Nanobody mutations at the archease interface

The target is the protein archease from Methanocella, possibly a single domain of it.

Target sequence: MDMKRFEYLEHTADAEFIAYGRTVDEAFENSALAMASLMVDPATVSASVEKDVELTGDALDMLLYDWLSELLYIFEVDRLVFGRFGVHVTEGGEYSLKAKVWGESIEKHPDVFLHIKAVTFHGLRFEKRNNIYEAQVVLDI

Starting nanobody, numbered sequentially along the chain: EVQLVESGGGLVQAGGSLRLSCVASGINSTLIFAAWYRQPPGNERDWVATIFVEFTRYADSVKGRFTVSRDNAKNTLYLQMNSLEPEDTATYYCWDVENMIWGQGTLVTVSS

The two are predicted to dock like this:
Amino acid sequence: MDMKRFEYLEHTADAEFIAYGRTVDEAFENSALAMASLMVDPATVSASVEKDVELTGDALDMLLYDWLSELLYIFEVDRLVFGRFGVHVTEGGEYSLKAKVWGESIEKHPDVFLHIKAVTFHGLRFEKRNNIYEAQVVLDI
Amino acid sequence: EVQLVESGGGLVQAGGSLRLSCVASGINSTLIFAAWYRQPPGNERDWVATIFVEFTRYADSVKGRFTVSRDNAKNTLYLQMNSLEPEDTATYYCWDVENMIWGQGTLVTVSS
């Protein structure tokens, strides 16, 4: 089945998306892609810079929140935009996320579309429905 | 399968107006997040305008002259182009962010 990676929802005061994945990893990757797409066209972002991200958490929805918030932090502080993501989430005593993100300097992308203020807890959801993981996120813009 | 079809291009004199349309069809086709690009003859494709729901952004060269809008009921994206200049001559393309697809383009020629 040809599954879309994410979709944006209307009728919110902010930006809202649902990202999809056959695995937890894929849903986290597509969540990052949905968020990045609001700022730049990912197809125009080269993979010249690589960053590692490591996070832990007690629940997948909170880990999702932390994942996207860390990407936003790197964007704001390191002035990098991202177009490609590789995520691996494992479960032990708690969830562990290890990821690589690839992108380039924001200086090559002067026309950032939307400025994202924050990832929010409003409507935050991570669950499996019909064998597909869904990550639903509202971003303050 | 999602398809985008642009229309409304043509020949217009400087100072004139044109309205371009981009109609999306297919299962799961929406233009909730979409953009207009243009490719002048012999040049690279340039960004023109983007719309996400009600948020819009424009390239500096078209601000105040072009307006992007969307009609949910018709699944159609519009570009209203006013005060056209010869430098606006280009093939105009619609881009769907969710499906990552381009339309075929519609040619706009602005004569002096």

All structures and effects described here are computational predictions of the binding interface, not measurements.

The first mutant is F33Y/V97Y. Binder Phe33, in CDR1, rests against target Tyr8, Ser37, Leu38 and Phe113, while Val97, in CDR3, only grazes target Ser37. The pair is predicted to reduce binding sharply relative to the starting design, which stays the incumbent. No reliable complex emerges. Both mutations add bulk near target Ser37, so crowding is plausible, but neither can be singled out.

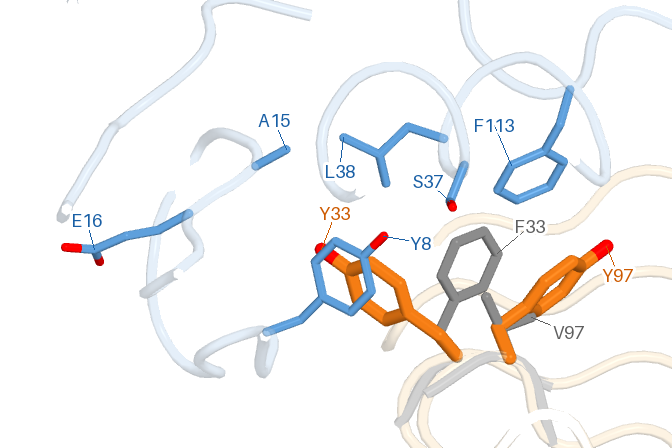
F33Y/V97Y laid onto the starting pose near target Tyr8, Ser37, Leu38 and Phe113, with old side chains in gray, new ones in orange and target residues in blue. Only one of the repeated predictions is pictured each time, with dashes for its possible hydrogen bonds; only those that persist from model to model count as bonds in the text.

V97I alone adds one carbon to the side chain that grazes target Ser37. The modelled bond with the target is far weaker than in the incumbent, and the mutation is dropped. The binder's placement becomes uncertain, leaving no contacts to explain so large an effect.

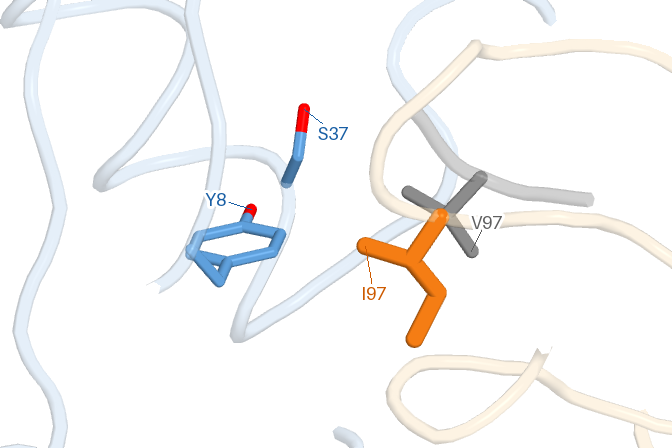
V97I beside target Tyr8 and Ser37.

F33L swaps the ring lying against target Tyr8, Ser37, Leu38 and Phe113 for a smaller, branched side chain. It yields a tighter predicted binder and becomes the incumbent. Leu33 keeps the same partners, suggesting that leucine fits this largely hydrophobic patch more comfortably. Elsewhere, binder Tyr37 gains a hydrogen bond to target Asp41, binder Arg57 trades a backbone bond to target Phe113 for one to Pro110, and binder Ile32 loses touch with target Leu9.

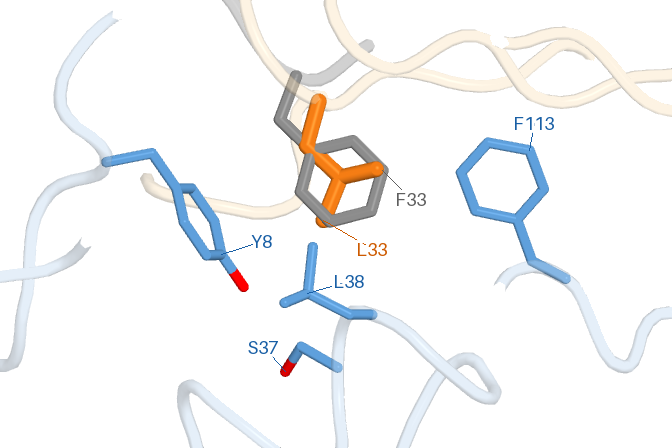
F33L among target Tyr8, Ser37, Leu38 and Phe113.

R57W/E98Y replaces two charged residues with aromatics. Arg57, in CDR2, hydrogen-bonds to the backbone of target Pro110 and Val112 and leans on Phe113. Glu98, in CDR3, forms a salt bridge with target Lys4 and lies along Phe6, Glu7 and Tyr8. With both in place, predicted binding is much weaker, and the incumbent stays. The model finds no dependable pose, perhaps because rigid rings cannot reproduce those polar interactions.

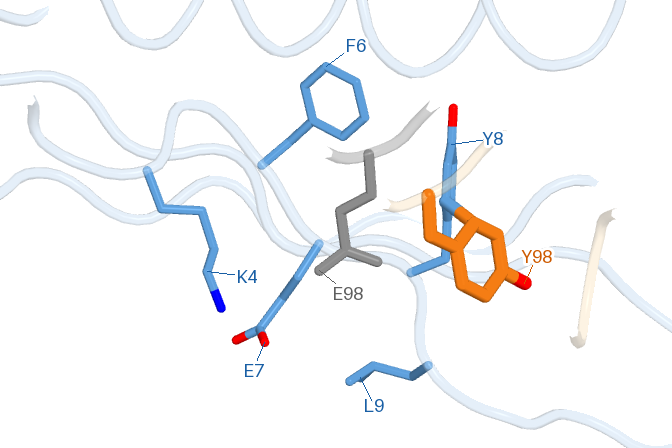
E98Y beside target Lys4, Phe6, Glu7 and Tyr8.

V97I/E98Q enlarges Val97, which skims target Arg5, Phe6 and Ser37, and removes the charge that pairs Glu98 with target Lys4. Once both are in the sequence, affinity is expected to be higher, and this mutant becomes the incumbent. Ile97 now rests against target Asp41. Gln98 gives up the salt bridge but hydrogen-bonds to the backbone of target Phe6 and stays against Tyr8. Since V97I fares badly in the starting design, its effect apparently depends on Leu33, Gln98 or both.

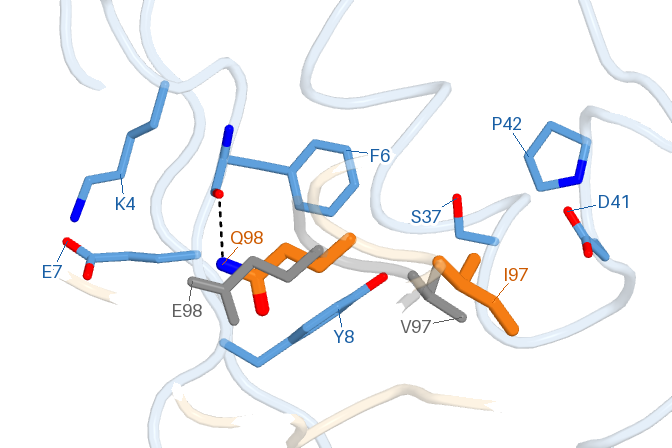
V97I/E98Q near target Lys4, Phe6, Tyr8, Ser37 and Asp41.

L33G/F52I shrinks two hydrophobic residues. Leu33 touches target Tyr8, Ser37, Leu38 and Phe113, and Phe52, in CDR2, touches target Tyr8, Ala15, Leu38, Phe113 and Leu114. Predicted affinity falls steeply, so the incumbent is kept. No convincing complex forms. Together the mutations probably leave a shared hydrophobic patch underfilled.

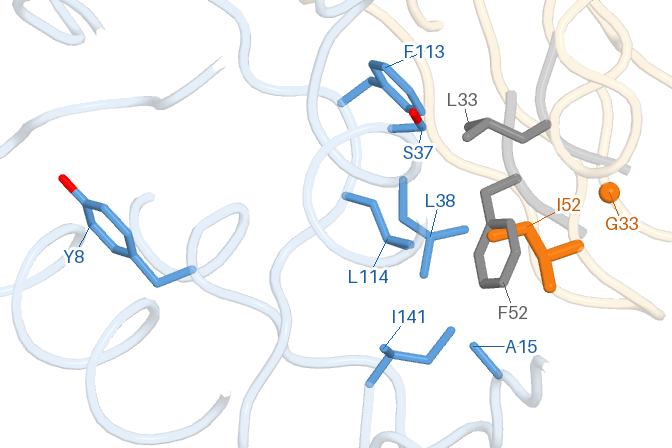
L33G/F52I among target Tyr8, Ala15, Leu38, Phe113 and Leu114.

I32N/L33R makes two CDR1 positions polar: Ile32, which contacts target Tyr8 and Glu10, and Leu33, on the hydrophobic patch. The mutant is predicted to reduce binding greatly and is set aside. Its pose is unresolved. Burying an arginine near target Leu38 and Phe113 is likely costly, though losing Ile32 may also contribute.

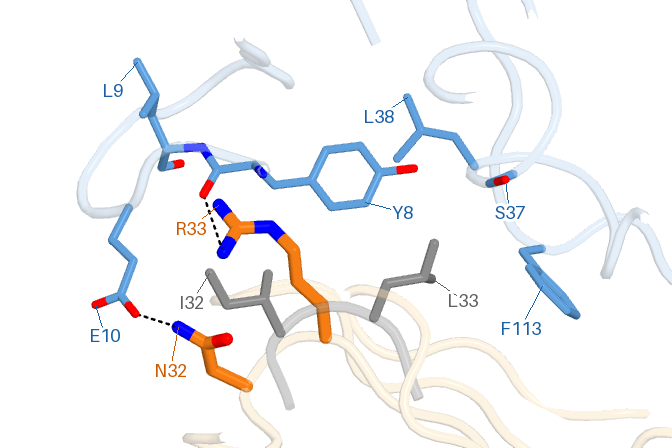
I32N/L33R near target Tyr8, Glu10, Leu38 and Phe113.

N99D puts a negative charge on CDR3 Asn99, which has no consistent contact with the target. The computed bond is stronger than in the incumbent, and Asp99 is carried forward. It only brushes target Lys4, while the backbone of binder Asn28 gains a hydrogen bond to that lysine. Attraction between opposite charges is a likely explanation, even without close contact.

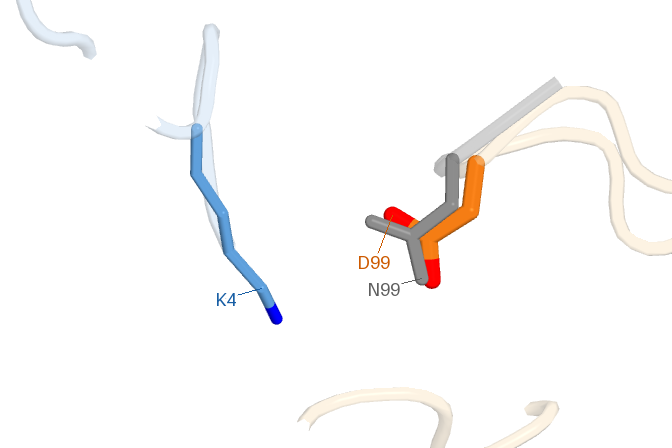
N99D beside target Lys4.

R57Q/Q98W changes Arg57, bonded to the backbone of target Pro110 and Val112, and Gln98, which in the current model lies against target Phe6 and Tyr8 and makes a backbone hydrogen bond to Arg5. It yields a far looser predicted binder and is dropped, with no trustworthy pose. Glutamine may be too short to replace the arginine, or tryptophan too bulky for position 98.

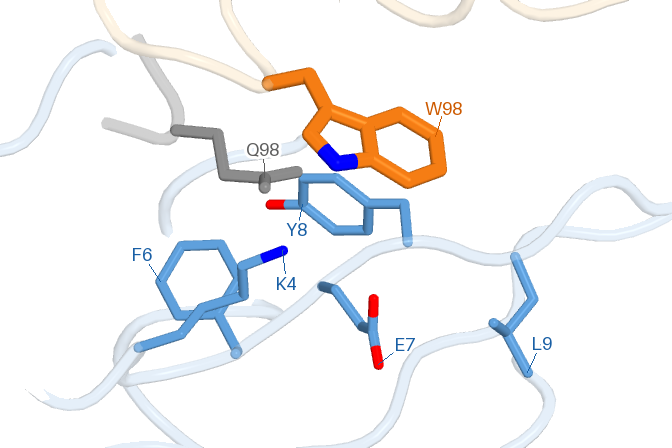
Q98W beside target Lys4, Phe6, Glu7 and Tyr8.

F55R puts a charge in place of the CDR2 ring that covers target Leu114 and Ile141. Predicted binding is weaker than for the incumbent, which stays. Arg55 reaches the same residues, and new contacts appear from binder Val53 to target Glu10 and from binder Gln98 to the target Tyr8 backbone. Even so, a charged group probably suits these hydrophobic partners less well than a ring.

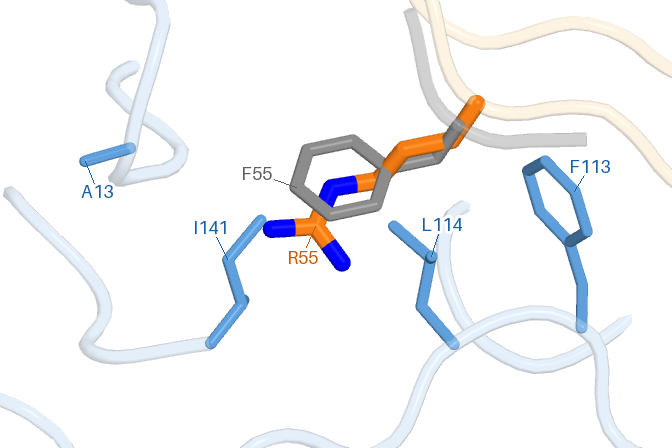
F55R beside target Phe113, Leu114 and Ile141.

T50V/T56I removes two hydroxyls from CDR2, where Thr50 sits against target Phe113 and Thr56 just reaches it. Affinity is expected to be lower, so both threonines are retained. The new side chains meet Phe113 much as before, and binder Tyr37 and Gln98 even gain hydrogen bonds to the target. The contacts do not explain the decline.

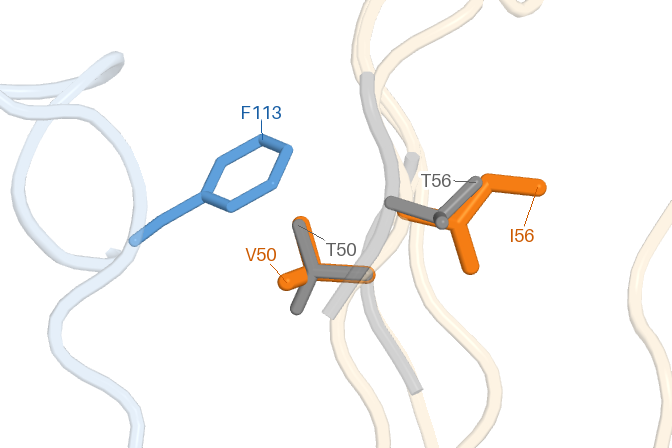
T50V/T56I beside target Phe113.

I97N places a polar amide where Ile97 rests against target Asp41. Modelled affinity falls a long way, and the incumbent is unchanged. The binder no longer settles into a credible pose. Although its neighbour is acidic, this position seems to need nonpolar packing more than a possible hydrogen bond.

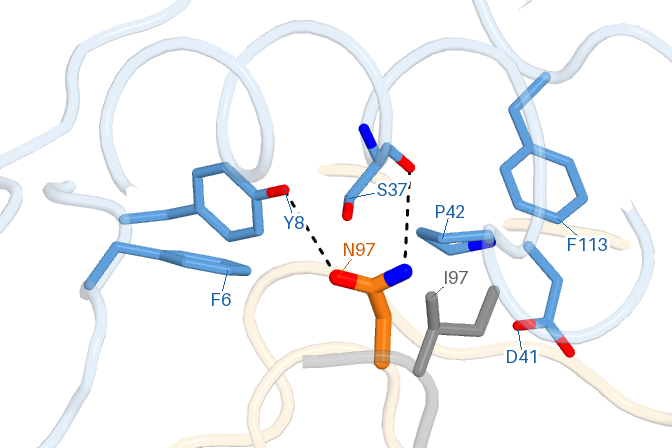
I97N near target Tyr8, Ser37, Asp41 and Pro42.

I97V restores the starting residue at that same contact with target Asp41. The reversion is predicted to reduce binding, so Ile97 stays. Val97 only skims target Ser37, Asp41 and Pro42, and extra hydrogen bonds from binder Tyr37 and Gln98 do not compensate. In this background, isoleucine's additional carbon appears to fill useful space.

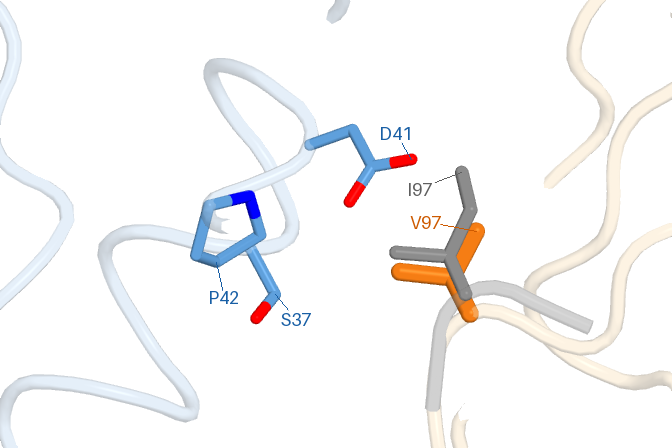
I97V beside target Ser37, Asp41 and Pro42.

R57K/Q98E keeps a positive charge facing the backbone of target Pro110 and Val112, and restores the acid where Gln98 meets target Phe6 and Tyr8. The modelled bond is about as strong as in the incumbent, which is kept. Lys57 preserves the arginine's contacts. Glu98 regains the salt bridge to target Lys4 but lacks the bond to Arg5, and binder Arg70 loses its salt bridge to target Glu10. These gains and losses may cancel.

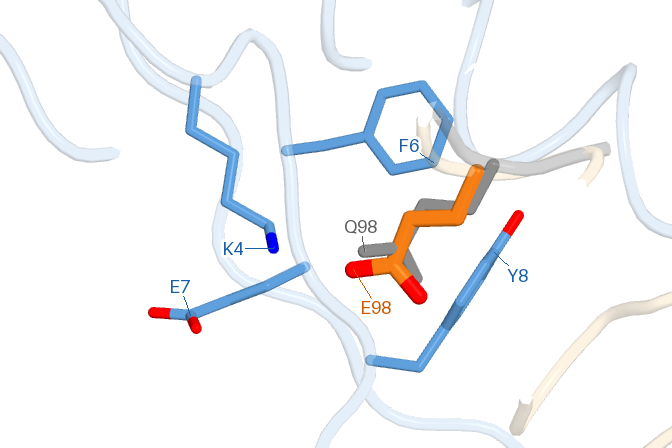
Q98E beside target Lys4, Phe6, Glu7 and Tyr8.

I51V/F52M trims CDR2 Ile51, which scarcely reaches target Phe113, and replaces the Phe52 ring among target Tyr8, Ala15, Leu38, Phe113 and Leu114. It yields a much looser predicted binder and is discarded. No clear pose remains. Loss of the ring is the likelier cause, given its central position, but Phe52 is not changed alone.

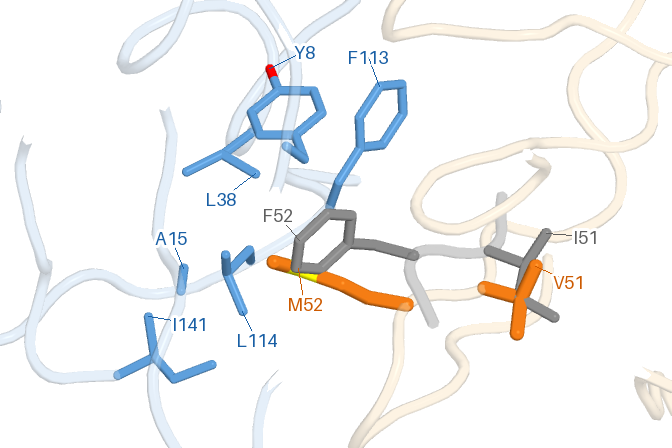
I51V/F52M near target Tyr8, Ala15, Leu38, Phe113 and Leu114.

Q98M substitutes a similarly sized nonpolar side chain for the glutamine lying along target Phe6 and Tyr8. Predicted binding is far weaker, and Gln98 stays. The complex cannot be modelled with confidence. Glutamine and glutamate both work here, which suggests that a polar tip matters beside the exposed backbone of this target strand.

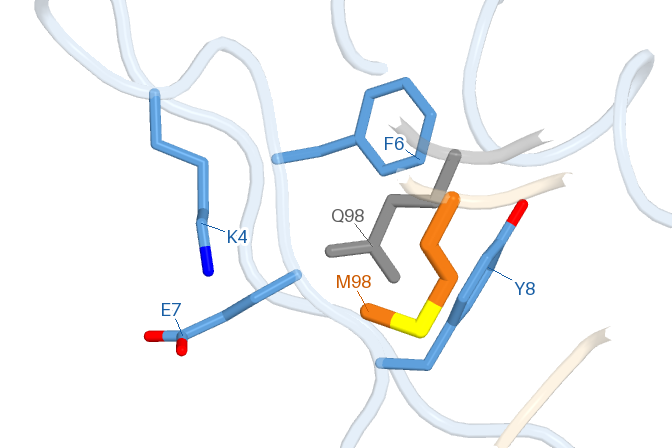
Q98M beside target Lys4, Phe6, Glu7 and Tyr8.

V53Q/R57K changes CDR2 Val53, in faint contact with target Glu10 and His11, along with Arg57, bonded to the backbone of target Pro110 and Val112. Affinity is expected to be higher, and this mutant becomes the incumbent. Gln53 hydrogen-bonds to the target His11 backbone, while Lys57 keeps the arginine's contacts. Binder Gln98 also bonds to the target Tyr8 backbone, and binder Asp99 forms a salt bridge with target Lys4. The added polar contacts plausibly explain the gain, though neither mutation is tested alone.

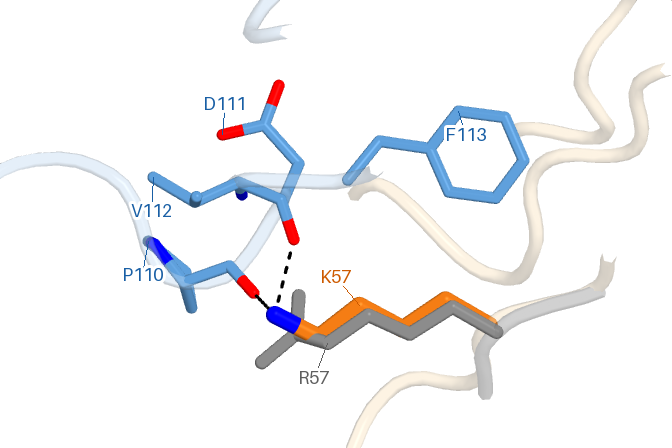
R57K beside target Pro110, Asp111, Val112 and Phe113.

The best design overall carries F33L/V53Q/R57K/V97I/E98Q/N99D. It has a confidently modelled interface and is predicted to bind far better than the starting nanobody.

Final sequence: EVQLVESGGGLVQAGGSLRLSCVASGINSTLILAAWYRQPPGNERDWVATIFQEFTKYADSVKGRFTVSRDNAKNTLYLQMNSLEPEDTATYYCWDIQDMIWGQGTLVTVSS

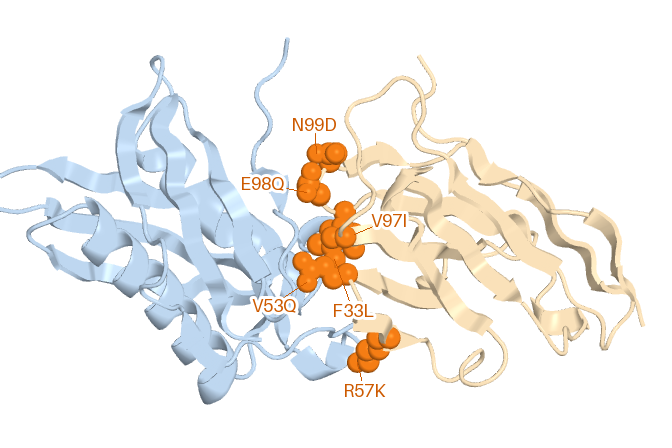
The whole final complex, with the target in pale blue, the binder in pale orange and side chains that differ from the start as orange spheres.

The predictions favor a binder that covers the hydrophobic surface formed by target Tyr8, Ala15, Leu38, Phe113, Leu114 and Ile141. Binder Leu33 and Phe52 carry the centre, with leucine preferred to phenylalanine at 33, flanked by Ile32, Thr50 and Phe55. Position 97 favors isoleucine against target Asp41, at least alongside Leu33 and Gln98.

Around that core, the models favor polar side chains: lysine or arginine at binder 57 for the target Pro110 and Val112 backbone, glutamine or glutamate at 98 along target Phe6 to Tyr8, and aspartate at 99 near target Lys4. Glutamine at 53, reaching the target His11 backbone, is supported only in combination with Lys57.

The clearest things to avoid are arginine at binder 55, asparagine at 97 and methionine at 98. Paired mutations also argue, less directly, against glycine or arginine at 33, losing the ring at 52, aromatics at 57, 97 or 98, and replacing both threonines at 50 and 56 with hydrophobic residues.